A single tryptophan, the only one in the target, sits on a strand at one end of this otherwise helical site. The target is a type II toxin-antitoxin system RelE/ParE family toxin from Alphaproteobacteria, possibly one domain of it.

Target sequence: MRTVVWSDAARRDYLDIIRYISEDDPFAADSVADRLDAAASRLAHMPTGRRGRIVGTYEKIVTGLPYIIAYAIGASPTGGEAVTILHVIMARVTGRLGAGQRSV

Starting 90-residue minibinder: MMELYKKYKKGGDPILALARVIVKVLQEALKQDLTVEERKQIARDVYRFIPKILPNPADIKLISKFLLDVFAAHPGWKKVVEEVDKEEFQ

Modelled complex:
Amino acid sequence: MRTVVWSDAARRDYLDIIRYISEDDPFAADSVADRLDAAASRLAHMPTGRRGRIVGTYEKIVTGLPYIIAYAIGASPTGGEAVTILHVIMARVTGRLGAGQRSV
Amino acid sequence: MMELYKKYKKGGDPILALARVIVKVLQEALKQDLTVEERKQIARDVYRFIPKILPNPADIKLISKFLLDVFAAHPGWKKVVEEVDKEEFQ
């Protein structure tokens, strides 16, 4: 089992996302936070993301949200693997692909 | 507040768990008709809870700014949380 570690940058990204949503609806912010937390926790079991743009990094689309978790895998100080979350970024919405299409 | 923090901390990161607590406190506060003094006390309680969890001053500042920004976005909370923030960091 892998440990999940949040980088300072990823912490800031998470806080910015939740703050932004809570300006409109704190209940929606809480729901998004649940989804982000669950996606990060799943990386501990199964780092199933795609290879990222930066060598040595991976990206996992957060299902149902317009966010991508960028992460790296490395050794944990405690003898296992660690998943370090590097950023939580907005998924591209070009061509109405994997982003939430804002359809009903 | 400590019970709620422990629930969210099981997800691993103390700063993110505090962020969840902050949002939850705001949710509960928004359901109630609170006086200005009651709002101030809620804000103080949250500001004072943060250093009980986090030893690092930089981390305290990061999450305290989140607290300020999140609460200040809501009508009736901006002045209150700004005043409490000044009290706690002055």

All structures and outcomes were computed rather than measured, with binding judged from models of the complex.

The binder's helix 2 and the loop before it ran from the target's W6 and R11 to its P26, F27 and the acidic D30, D34 and D37. The binder's helix 4 lay along target residues L15 to E23. Every mutation below was made in the binder.

## Trial 1: L16F/R20Y/V70Q

Relative to the starting design, L16F/R20Y/V70Q made the predicted interaction far weaker. On binder helix 2, R20 had formed salt bridges with the target's D30, D34 and D37, whereas the uncharged tyrosine only lay against D30 and A33. F16 kept the leucine's partners, and Q70 on helix 4 loosened its contact with target R19. The lost salt bridges were the likeliest cause, though no mutation was tested alone.

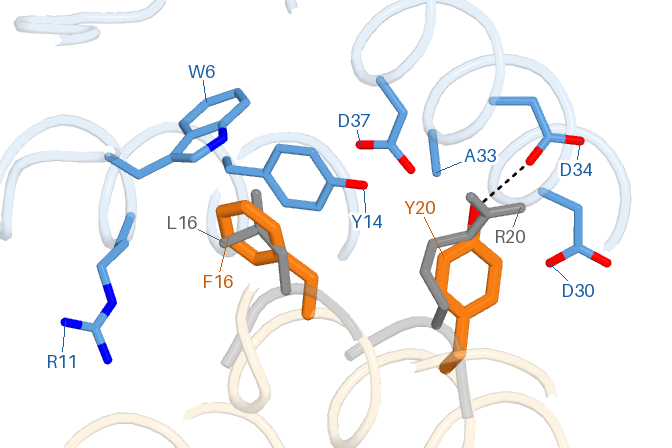
R20Y and L16F near target W6, R11, Y14, D30, D34 and D37, with old side chains gray, new ones orange and target residues blue. These views use one predicted model apiece and draw its polar contacts as dashes; the text counts only contacts that most of the models share.

## Trial 2: L30E/I63F/A73G

Due to L30E/I63F/A73G, the modelled interaction was undermined. E30 still met the target's P26, but put a charge against that nonpolar ring. On binder helix 4, F63 lost the isoleucine's faint contact with target L15, and G73 lost the alanine's contact with target E23. Glycine may also have loosened the helix. The starting design remained the running best.

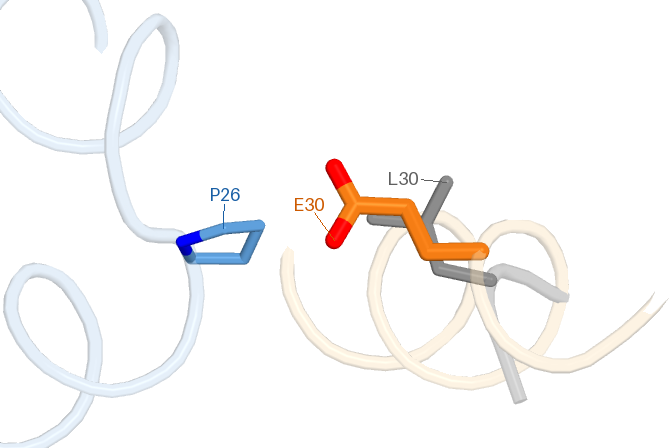
L30E beside target P26.

## Trial 3: Q27M

All told, the Q27M variant was predicted to bind more strongly. The glutamine on binder helix 2 had hydrogen-bonded to the backbone of target P26 and rested on P26 and F27. Methionine gave up that bond, kept both packing partners and reached target D30, against which binder K24 now packed too. A flexible, nonpolar chain apparently suited the two rings better than an amide. Q27M was carried forward.

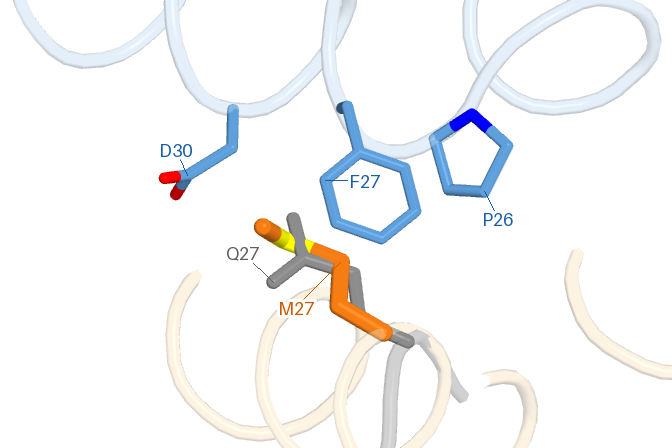
Q27M with target P26, F27 and D30.

## Trial 4: K24F

Relative to the running best, K24F left the predicted interaction neither stronger nor weaker. The lysine on helix 2 had packed against target D30 and formed a salt bridge with it, while phenylalanine found no lasting contact. That bridge seemed dispensable, perhaps because binder R20 also paired with D30. The lysine stayed.

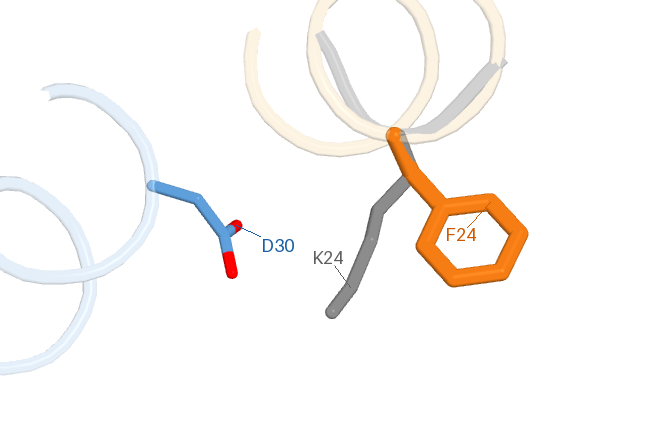
K24F near target D30.

## Trial 5: V23L

With V23L, the computed interaction was essentially undisturbed. Leucine on helix 2 kept the valine's contacts with target P26 and D30 and added A29. There was evidently room for a larger aliphatic side chain, but no clear reward, and valine was retained.

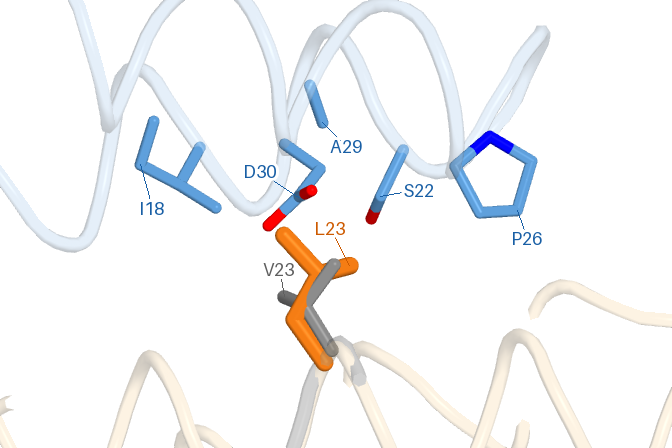
V23L among target P26, A29 and D30.

## Trial 6: H74E

The H74E variant was expected to bind about as well as the running best. In the loop after binder helix 4, glutamate lost the histidine's hydrogen bond to the backbone of target S22 but stayed against P26. Binder V70 gained contact with S22, which may have compensated. The mutation was not kept.

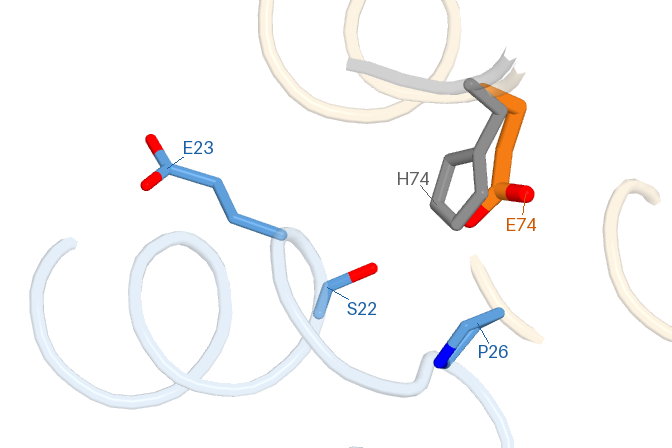
H74E near target S22, E23 and P26.

## Trial 7: F66Y

Against the running best, F66Y made no real difference to predicted binding. The phenylalanine on helix 4 had covered the target's L15, I18 and R19, and tyrosine held L15 and R19 without I18. Either aromatic ring seemed able to cover this largely nonpolar surface, so F66 remained.

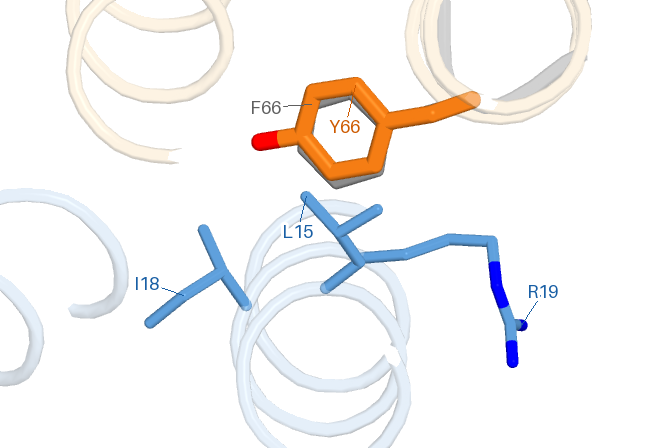
F66Y against target L15, I18 and R19.

## Trial 8: K9V/V23I/L30R

After K9V/V23I/L30R, the modelled interaction was much the same. Position 9, on binder helix 1, had no stable target contact either way. I23 traded target P26 for I18 while keeping D30. R30 lay on P26, which the leucine had only grazed in this model, plausibly using the nonpolar stem of its side chain. None was adopted.

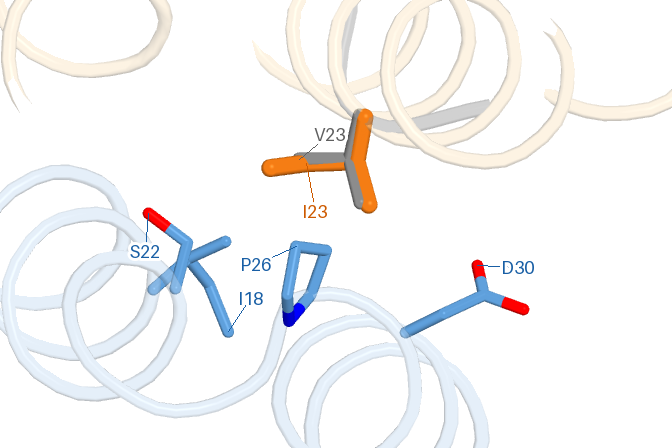
V23I among target I18, S22, P26 and D30.

## Trial 9: L4P/N56D/A73E

Overall, the L4P/N56D/A73E variant was predicted to bind more strongly. Binder positions 4, on helix 1, and 56, in a loop, made no lasting target contact before or after. E73 on helix 4 packed against target E23 as the alanine had, while bringing like charges close together. The contacts did not explain the gain, and no one mutation could be credited. All three entered the running best.

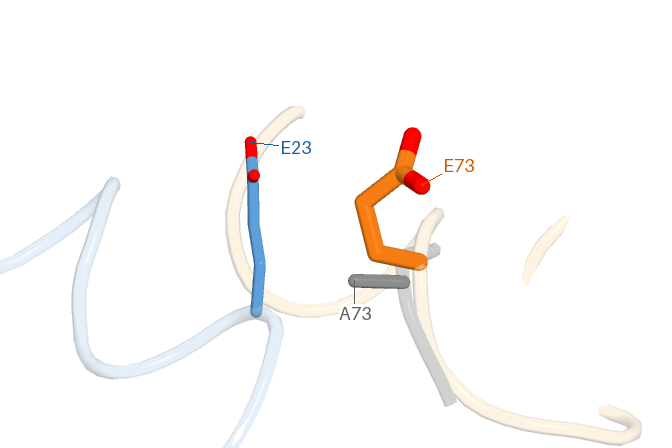
A73E beside target E23.

## Trial 10: V23I

Relative to the new running best, V23I neither strengthened nor weakened the predicted interaction. Isoleucine again exchanged target P26 for I18 and kept D30, while binder L30 slipped off P26. Valine, leucine and isoleucine thus appeared roughly interchangeable here, and valine stayed.

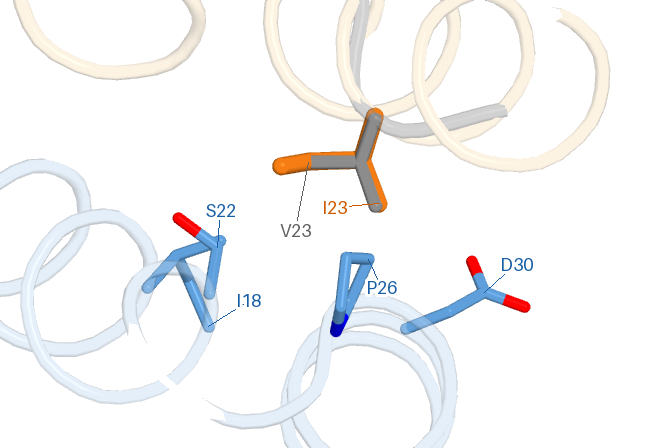
V23I with target I18, S22, P26 and D30.

## Trial 11: D13N/I15V/L30M

Due to D13N/I15V/L30M, the computed interaction was severely undermined. In the loop before binder helix 2, D13 had rested on target W6 and formed a salt bridge with R11. Neutral asparagine only brushed them, and the shorter V15 scarcely reached R11. M30 lost target P26, as did binder V23 and L26. Both ends of the interface seemed to loosen, despite new polar contacts with target R11 and D30. The set was dropped.

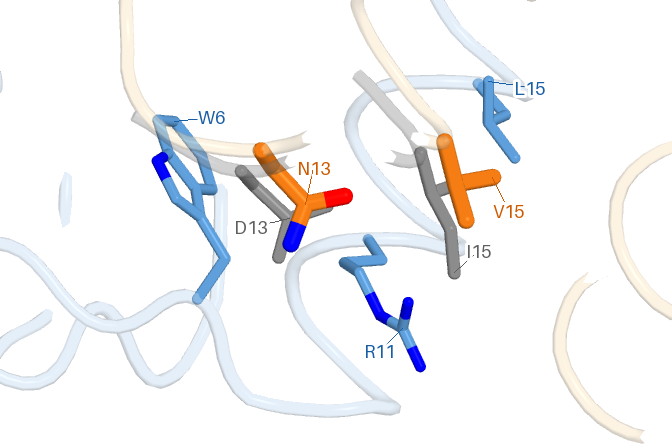
D13N and I15V near target W6, R11 and L15.

## Trial 12: L16Y/F66D/V70E

The L16Y/F66D/V70E variant was predicted to bind far more weakly. No reliable bound structure emerged, so the new contacts were unknown. Binder L16 had nestled among the target's W6, R11, Y14 and L15, where tyrosine may have been too bulky. On helix 4, acids replaced the nonpolar F66 and V70, probably sacrificing packing around target L15, I18 and R19. The running best stood.

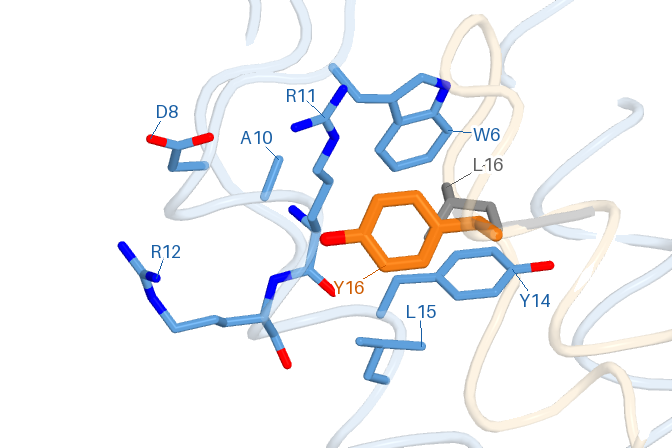
L16Y, laid onto the earlier design's pose, among target W6, R11, Y14 and L15.

## Trial 13: E73D

Compared with the running best, E73D made the modelled interaction much weaker. Aspartate kept the charge but lost the glutamate's packing on target E23. Binder V23 and L26 also came off target P26, while Y8 and R20 gained hydrogen bonds to target D30, suggesting a shifted pose. Length alone was an unlikely explanation, since alanine had reached E23, and aspartate's poorer fit in helices may have contributed. E73 was kept.

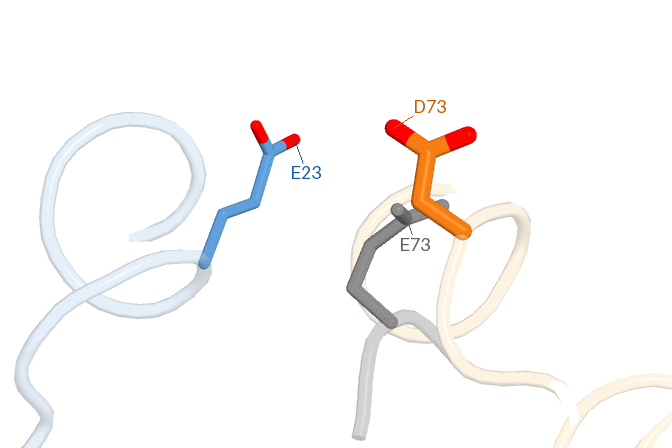
E73D beside target E23.

## Trial 14: M27L/D59L/D69P

With M27L/D59L/D69P, the predicted interaction was badly weakened. The complex could not be modelled with confidence. Binder M27 had lain across target P26, F27 and D30, while on helix 4 D59 had skimmed target R11 and D69 had touched R19. A proline within that helix was the natural suspect, as it disrupts backbone hydrogen bonding, but its effect was not isolated. None was retained.

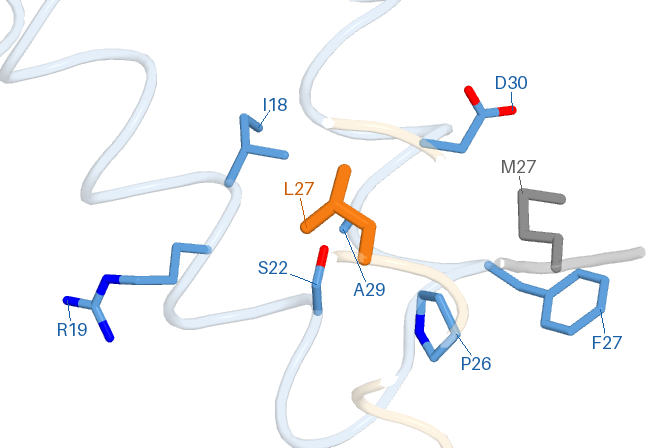
M27L, laid onto the earlier design's pose, near target P26, F27 and D30.

## Trial 15: D13Q/K24E/I63Y

All told, the D13Q/K24E/I63Y variant was expected to bind far more weakly. Its placement on the target was uncertain. D13Q removed the charge paired with target R11, and K24E put an acid where lysine had faced target D30, a possible repulsion that K24F had not introduced. I63Y added bulk where the binder had just grazed target L15. The running best was unchanged.

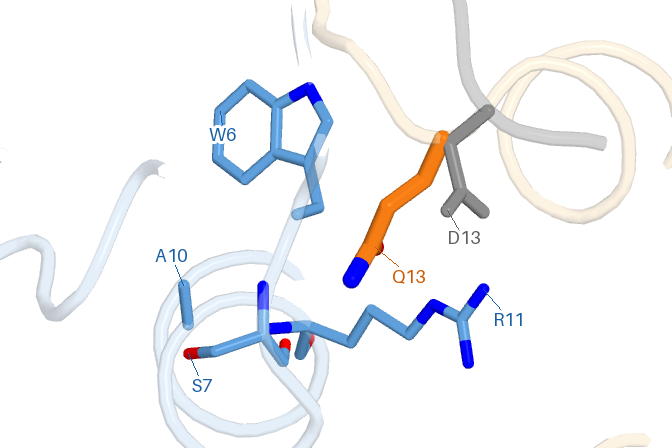
D13Q, laid onto the earlier design's pose, near target W6 and R11.

## Trial 16: D13R/L16F/E73W

Relative to the running best, D13R/L16F/E73W weakened the predicted interaction. R13 still lay on target W6 but could not form a salt bridge with R11, which paired with binder D59 instead. F16 kept the target's W6, R11 and Y14 but lost L15, and W73 stayed against E23. The charge reversal was a plausible cause, though not separable from the other mutations. The variant was set aside.

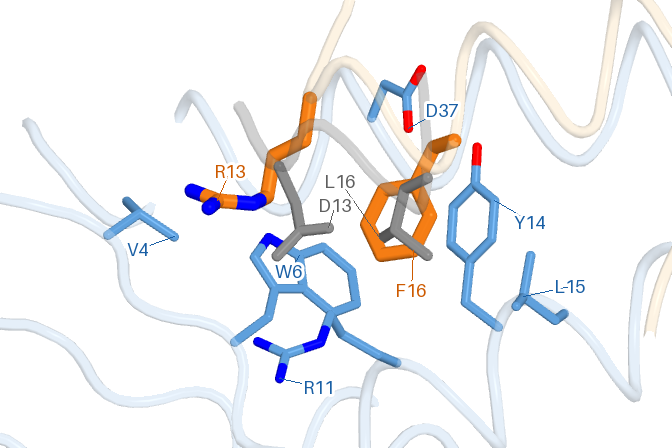
L16F and D13R near target W6, R11, Y14 and L15.

## Trial 17: D13E/L16Q/L62Y

Due to D13E/L16Q/L62Y, the computed interaction was sharply undermined. No dependable pose was found. E13 preserved the charge that had paired with target R11, at a longer reach. Q16 put a polar amide where leucine had met target W6 and Y14, and Y62 enlarged a helix 4 residue that had rested on target L15. Keeping an acid at position 13 was evidently not enough, and nothing was carried forward.

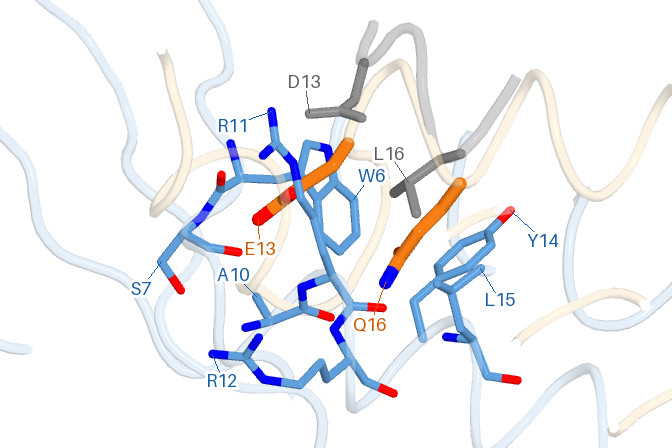
L16Q and D13E, laid onto the earlier design's pose, near target W6, R11, Y14 and L15.

## Trial 18: D69F

The D69F variant was predicted to bind no differently from the running best. Aspartate on helix 4 had packed against target R19 without a salt bridge, and phenylalanine did likewise. The charge therefore seemed to matter little here, and D69 stayed.

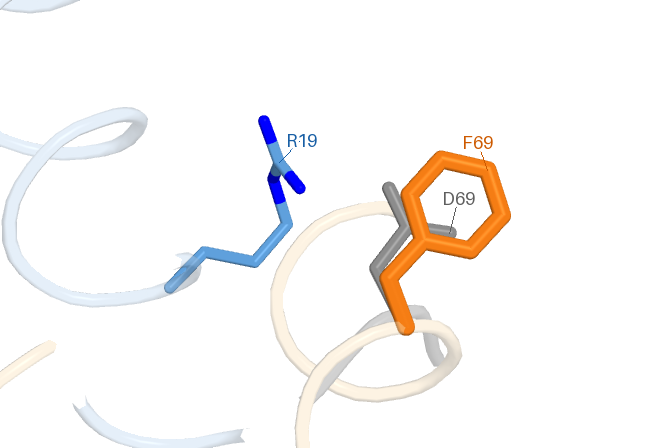
D69F against target R19.

## The overall best design

The best design was that of trial 9, carrying L4P/Q27M/N56D/A73E. It was predicted to bind more strongly than the start, with a confidently modelled interface.

Final sequence: MMEPYKKYKKGGDPILALARVIVKVLMEALKQDLTVEERKQIARDVYRFIPKILPDPADIKLISKFLLDVFAEHPGWKKVVEEVDKEEFQ

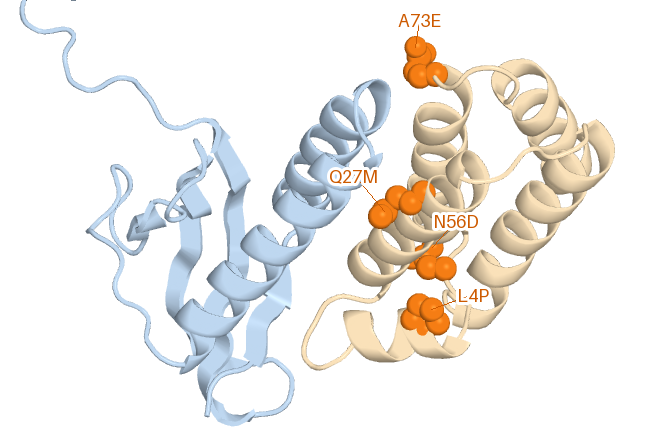
The whole final complex, with the target pale blue, the binder pale orange and side chains that differ from the start as orange spheres.

## What the target wants

The predictions favored a binder with nonpolar packing flanked by complementary charges. At one end, binder D13 paired with target R11, and L16 filled the space by W6 and Y14. Along the site, binder R20 met the target's D30, D34 and D37. Every variant altering these binder positions fared worse, though always alongside other mutations.

The only gain traced to one mutation was methionine at binder position 27, over target P26 and F27. The models also favored keeping an aromatic ring at 66 over target L15 and R19, an aliphatic residue at 23, and glutamate rather than aspartate at 73. Binder positions 24, 69 and 74 each tolerated a very different side chain.

The clearest thing to avoid was E73D. On less direct evidence, the predictions also argued against removing the charges at binder positions 13 and 20, placing an acid opposite target D30, making the packing residues at 16, 66 and 70 strongly polar, and putting proline or glycine into helix 4.